The nanobody studied here covered a face of a glutaredoxin from Candidatus Marinimicrobia where a helix lay beside exposed strands and loops, mixing hydrophobic patches with charged side chains. All structures and binding effects were predicted by computation, and none was measured in the laboratory.

Target: MKEGLKREQNTKIDVKLFVTNLCPQCVIAIDRIDRIARNNKQIDVEIVNVSNGSAGAQQFEKLTDTPYFLIQEKYVVPGTSSENYILNALKTAGAIV

Starting nanobody: QVQLVETGGGLVQAGGSLRLSCAASGRDFNAYSMAWFRQAPGTEREFVALIIWDRITRYADSVKGRFVISRDNDKNMAYLQMNSLKSEDTAIYYCGATKRLRGGDYEDPGNFDYWGQGTQVTVSS

The two are predicted to dock like this:
Amino acid sequence: MKEGLKREQNTKIDVKLFVTNLCPQCVIAIDRIDRIARNNKQIDVEIVNVSNGSAGAQQFEKLTDTPYFLIQEKYVVPGTSSENYILNALKTAGAIV
Amino acid sequence: QVQLVETGGGLVQAGGSLRLSCAASGRDFNAYSMAWFRQAPGTEREFVALIIWDRITRYADSVKGRFVISRDNDKNMAYLQMNSLKSEDTAIYYCGATKRLRGGDYEDPGNFDYWGQGTQVTVSS
């Protein structure tokens, strides 16, 4: 079909988490978003490595210091944010979609 | 895309150790989460271990404390060190890879996009 995935049209929240190698704060951010995603099946998380030489660094312009979340290709949230802050940002982005 | 090949399976006595390797080919290996699953005859494929990114690990309760997942991103390798092996660990072991944590249910094999062919581990008493 030319249309997007049917399950993604109404409920999917697309999240990219941008990370670099040797980054303790990135590990914390991954753990937090993994926990949120386990409890919220509509959240679809892609981890993007933007270290020098990675495919992610070639495909994406860095928007801010890593780690950071890009929610619905629009909303930028610092990866150092608390789990509650991240969860609320995701809920707000899902309501807008 | 990534292609995965498991090696290191074999016959081992109970209490012994074995190290499985998963060689990956293709671009951008370090962006994939890597997992091991296993399947014994008459059972469903079951989750064993997961490494998210380069150091966040998850294990099935049945293997905690005995198995260690690791990876070497420079060599495009993932590993499963299996210690204190039991006859219940007898199975075909598969490595899987994904860039996405869909709903966080990575114990479901359906969340993995790529699989190797598997390697047999047989633990004799």

Residues were numbered sequentially along each chain, without an antibody numbering scheme. The binder's CDR2 initially lay against target Val19, Val27 and Ile30, while CDR3 reached the strand around target Val45. Each design was made from, and compared with, the best one so far, called the reference.

## Design 1: Y106L

In CDR3, Y106L removed a tyrosine that lay against and hydrogen-bonded to target Asp34 and Arg38. Predicted binding was essentially unchanged. The leucine found no lasting contact, suggesting that the tyrosine's interactions were dispensable in this pose. The starting nanobody remained the reference.

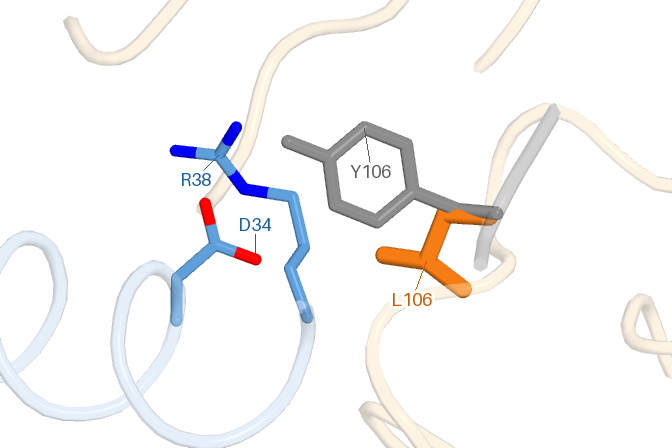
Y106L beside target Asp34 and Arg38, with the old side chain gray, the new one orange and target residues blue. The close-ups each come from a single predicted structure, whose polar contacts are dashed; a bond that most other predictions lack is treated as absent in the text.

## Design 2: K99M

K99M replaced a CDR3 lysine that only grazed target Val45, Glu46 and Ile47. It made no appreciable difference to predicted binding and was not kept. The pose shifted, but methionine merely brushed target Ile47, so neither side chain seemed to contribute much.

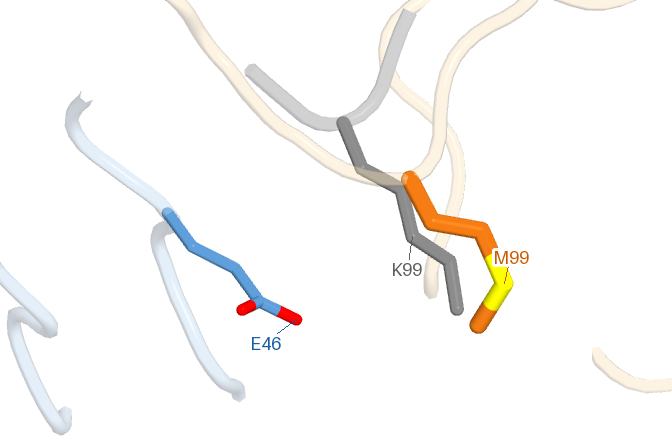
K99M near target Glu46.

## Design 3: R55L

R55L altered a CDR2 arginine resting on target Val27. Predicted binding was much stronger, and this design became the reference. In a shifted pose, leucine nestled among target Val19, Asn21, Cys23 and Val27, a largely nonpolar patch that probably suited it better than a long, charged side chain. Binder Leu101 and Gly103 now formed backbone hydrogen bonds with target Ile47 and Val45, respectively.

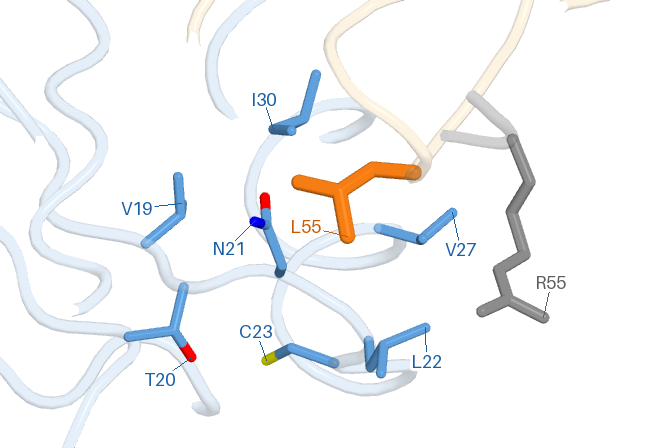
R55L near target Val19, Asn21, Cys23 and Val27, with the old binder superimposed on the new pose.

## Design 4: N30L/W53N/L55I

Binder Asn30, in CDR1, had no stable contact; Trp53, in CDR2, covered target Val19, Ile47 and Asn49; and Leu55 occupied its patch. With N30L/W53N/L55I, the nanobody was far less likely to bind, by the model. No reliable pose emerged. Disturbed CDR2 packing was a plausible cause, although the replacements could not be separated.

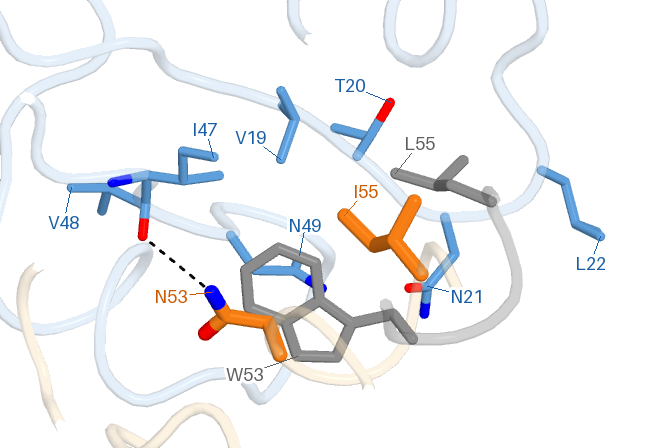
L55I and W53N near target Val19, Asn21, Ile47 and Asn49.

## Design 5: D54V

D54V removed a CDR2 aspartate that touched target Asn21 and Leu22 and hydrogen-bonded to the latter's backbone. The replacement was predicted to diminish binding greatly. Valine scarcely reached target Val27, and the pose moved. Its side chain cannot accept a hydrogen bond, so a polar anchor for the loop was probably lost.

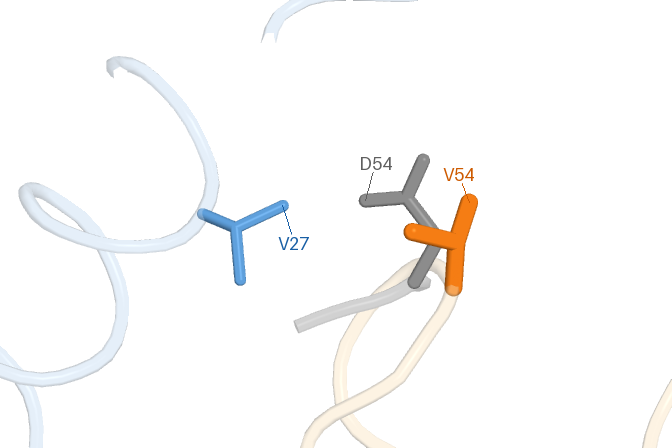
D54V near target Val27, with the old binder superimposed on the new pose.

## Design 6: Y106N

Before Y106N, the reference's tyrosine hydrogen-bonded to target Asp34 and leaned on Asp34 and Ile47. Predicted binding fell sharply. Asparagine still bonded to that aspartate, but the pose shifted and binder Leu55 lost much of its patch. Nonpolar bulk may have mattered more here than the hydrogen bond.

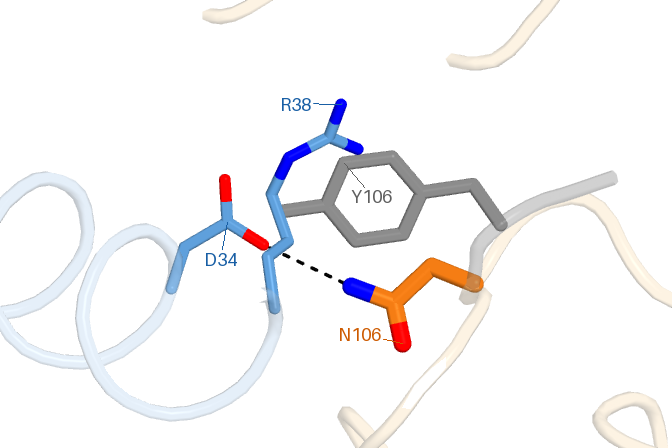
Y106N near target Asp34 and Arg38, with the old binder superimposed on the new pose.

## Design 7: D54S/L55S/I56A

D54S/L55S/I56A shortened the CDR2 side chains that gripped target Val19, the Asn21–Cys23 loop and Val27. Predicted binding was much weaker, and no pose could be assigned with confidence. Together, the small residues probably left too little surface to hold this region.

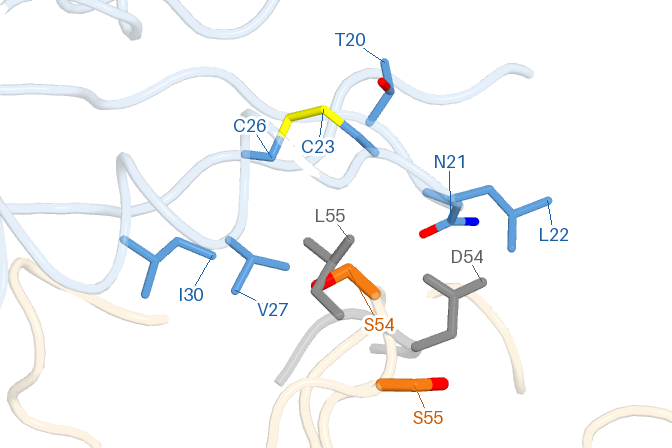
L55S and D54S near target Asn21, Leu22, Cys23 and Val27, with the variant superimposed on the earlier pose.

## Design 8: R102W

R102W replaced a CDR3 arginine that formed a salt bridge with target Asp44. The design was about as likely to bind as the reference, by the model, and was not retained. Tryptophan lay against target Val45 and Glu46, perhaps offsetting the lost charge pair and some lost CDR2 contacts.

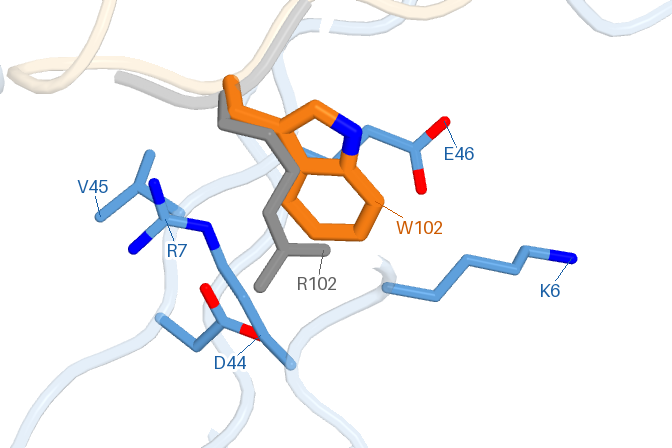
R102W beside target Asp44, Val45 and Glu46.

## Design 9: G103K

G103K added a side chain to the CDR3 glycine whose backbone bonded to target Val45. Predicted binding was greatly reduced. Lysine kept that bond and gained a salt bridge with target Asp34, but binder Gly104 and Tyr106 lost their hydrogen bonds to the same aspartate. The added bulk probably displaced its neighbours.

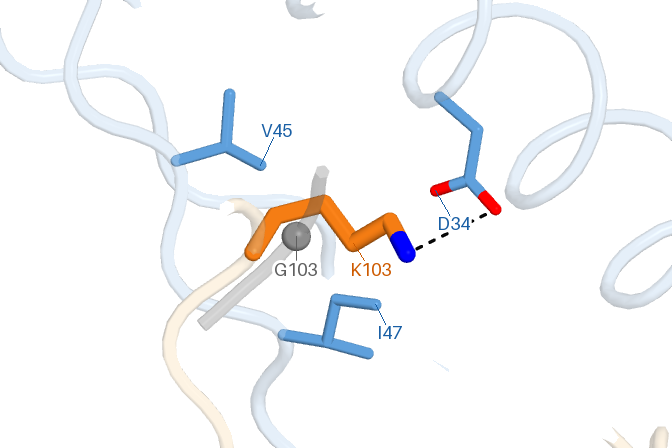
G103K near target Asp34, Val45 and Ile47.

## Design 10: W53Y

W53Y changed the aromatic ring covering target Val19, Ile47 and Asn49. Predicted binding was weaker. Tyrosine touched the same residues and added a hydrogen bond to the target's Ile47 backbone, while binder Leu55 lost target Val27. The broader tryptophan ring may have filled this surface better.

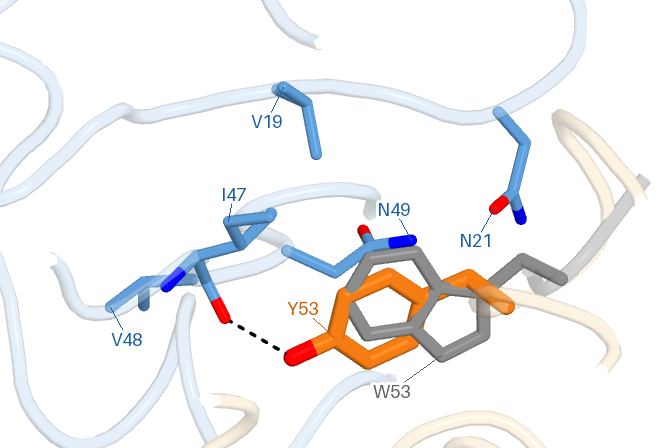
W53Y against target Val19, Ile47 and Asn49.

## Design 11: W53F/E107Y/D108S

W53F/E107Y/D108S changed the same tryptophan and two CDR3 acidic residues without steady target contacts. The combination was predicted to diminish binding. Phenylalanine kept the tryptophan's partners, and the other new residues stayed unengaged. Binder Arg102 lost its salt bridge, and binder Arg100 approached the like-charged target Lys16. Either these changes or the smaller ring could have contributed.

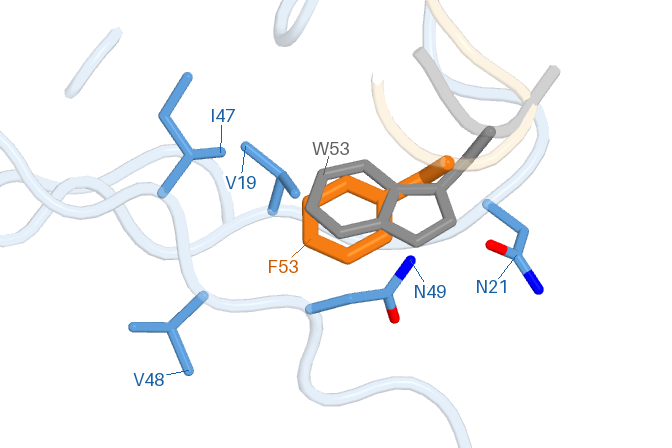
W53F against target Val19, Ile47 and Asn49.

## Design 12: L55V

L55V shortened the leucine contacting target Val19, Asn21, Cys23 and Val27. Predicted binding was far weaker. Valine reached only Val27, the pose shifted, and binder Leu101 lost its backbone bond to target Ile47. Hydrophobicity apparently did not suffice without leucine's reach.

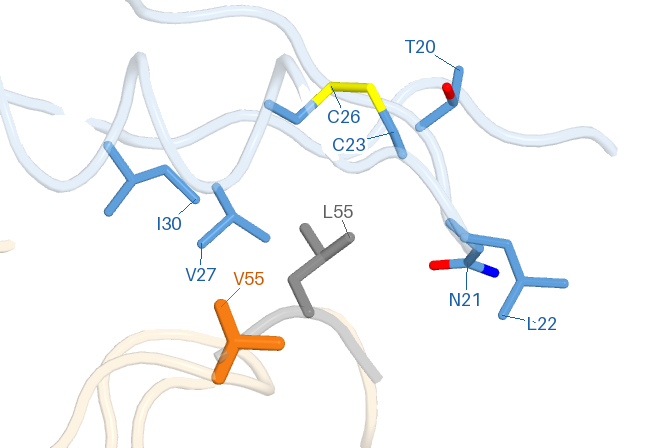
L55V near target Asn21, Cys23 and Val27.

## Design 13: I56L/L101G/G103Y

Binder Ile56 touched target Val27, Leu101 lay against and backbone-bonded to target Ile47, and Gly103 bonded to target Val45. I56L/L101G/G103Y made the nanobody much less likely to bind, by the model. Both backbone bonds survived, the new leucine added target Ile30, and tyrosine met target Ile30, Asp34 and Ile47. However, binder Trp53 and Leu55 lost contacts. Crowding at binder position 103 or the missing side chain at 101 may have been responsible.

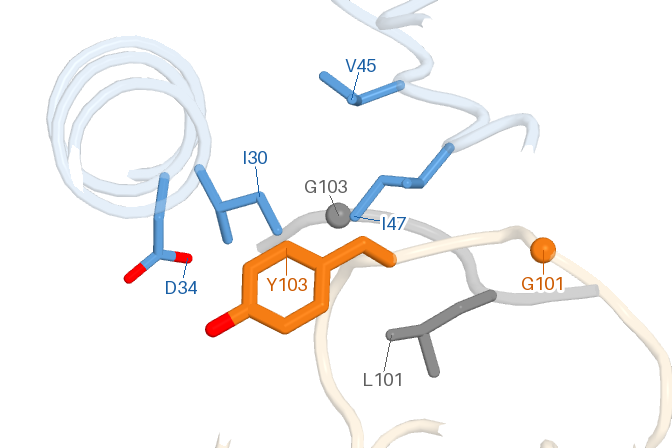
G103Y and L101G near target Ile30, Asp34, Val45 and Ile47.

## Design 14: L55H

L55H substituted histidine for the leucine seated between target Val19, Asn21, Cys23 and Val27. It was predicted to diminish binding severely. In the altered pose, histidine only skimmed Val27; its flat, polar ring probably fitted the patch poorly.

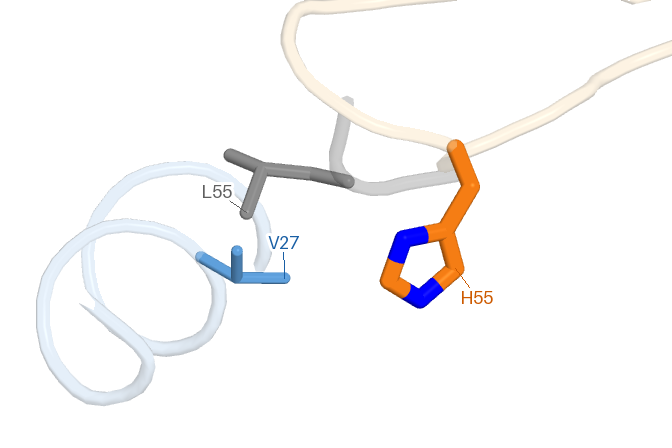
L55H near target Val27, with the old binder superimposed on the new pose.

## Design 15: R58F

R58F removed the CDR2 arginine that formed salt bridges with target Asp31 and Asp34. Predicted binding was reduced. Phenylalanine found no steady partner, and a new salt bridge between binder Glu107 and target Arg38 did not compensate. This acidic side of the helix appeared to favor a positive charge.

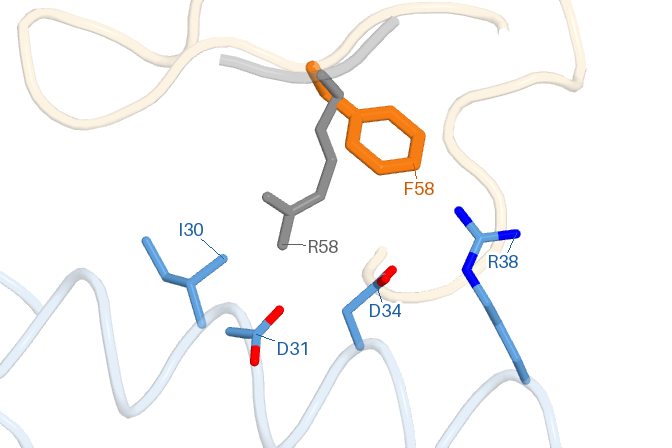
R58F near target Asp31, Asp34 and Arg38.

## Design 16: I52L/D54E/K99I

I52L/D54E/K99I changed binder residues that, respectively, touched target Ile30, held target Asn21 and Leu22, and grazed target Ala55. The result was less likely to bind, by the model. Leucine hardly reached Ile30, glutamate bonded to Asn21 instead of Leu22, and isoleucine settled against Ala55. A poorer CDR2 fit was possible, but no single replacement could be blamed.

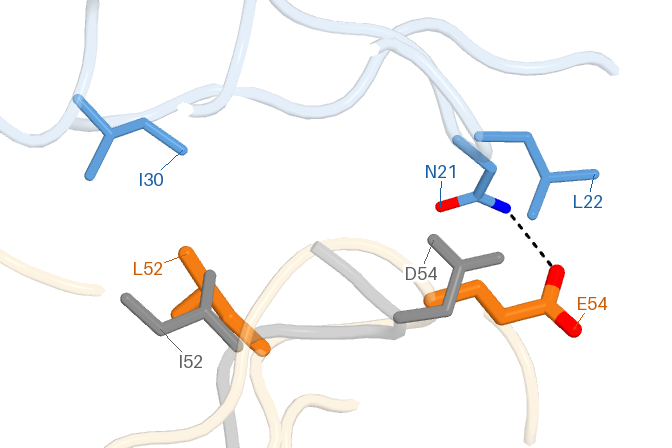
D54E and I52L near target Asn21, Leu22 and Ile30.

## Design 17: L101I/D105G/E107Y

L101I/D105G/E107Y altered CDR3, where Leu101 touched and backbone-bonded to target Ile47, while Asp105 and Glu107 had no stable partners. The combination was predicted to boost binding greatly and became the reference.

The strand pairing shifted: binder Lys99 now bonded to the backbone of target Ile47, and binder Ile101 to that of Val45, with its side chain against target Ile33 and Ile47. The new glycine only brushed the target helix, and the tyrosine remained unengaged. Isoleucine's preference for strands, glycine's flexibility and reduced negative charge could each have helped, but none was tested alone.

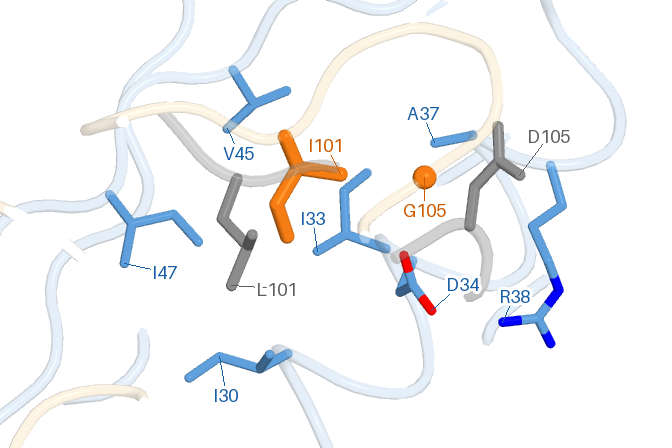
L101I and D105G near target Ile33, Asp34, Val45 and Ile47, with the old binder superimposed on the new pose.

## Design 18: Y106L

Y106L was tried again, now that the tyrosine contacted target Asp34 only through its own backbone. Predicted binding was improved, and the replacement was kept. Leucine preserved that hydrogen bond and also rested against Asp34, while binder Asp28 and Asp54 gained bonds to the backbones of target Gly56 and Leu22. The rearranged loop probably accommodated leucine better, which would explain the difference from design 1.

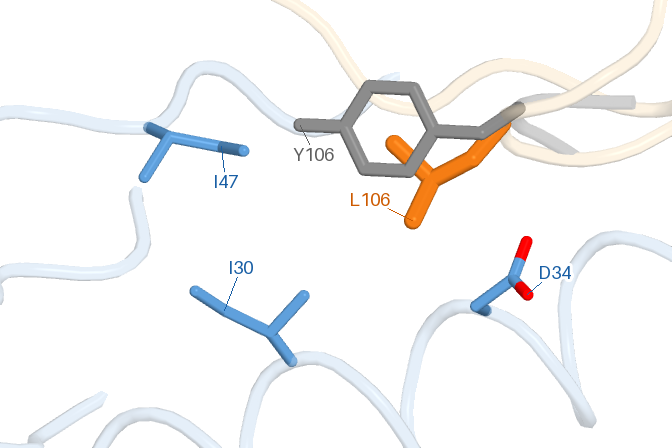
Y106L near target Ile30, Asp34 and Ile47.

## The resulting interface

Design 18, carrying R55L/L101I/D105G/Y106L/E107Y, was the best overall, with a confidently modelled interface and much stronger predicted binding than the starting nanobody.

Final nanobody: QVQLVETGGGLVQAGGSLRLSCAASGRDFNAYSMAWFRQAPGTEREFVALIIWDLITRYADSVKGRFVISRDNDKNMAYLQMNSLKSEDTAIYYCGATKRIRGGGLYDPGNFDYWGQGTQVTVSS

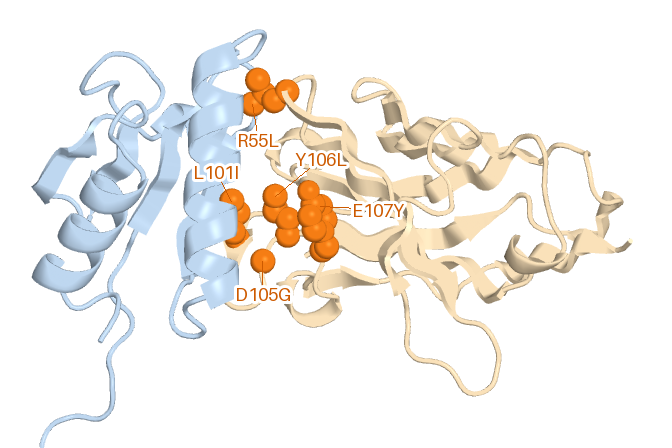
The final complex, with the target pale blue, the binder pale orange and side chains differing from the start shown as orange spheres.

The predictions favored a closely fitted CDR2: tryptophan at binder position 53 over target Val19, Ile47 and Asn49; aspartate at 54 bonding to the target's Leu22 backbone; leucine at 55 between target Val19, Cys23 and Val27; and arginine at 58 facing target Asp31. In CDR3, they favored backbone pairing along target Ile43 to Ile47, with an aliphatic residue at binder position 101, glycine at 103 and, once the loop had rearranged, leucine at 106. Binder positions 99 and 102 each tolerated a nonpolar replacement in the earlier poses.

The predictions argued against smaller rings at binder position 53, valine at 54, short, polar or charged residues at 55, loss of charge at 58, bulk at 103 and asparagine at 106. An added hydrogen bond or salt bridge did not improve predicted binding in the designs where it displaced neighbouring contacts.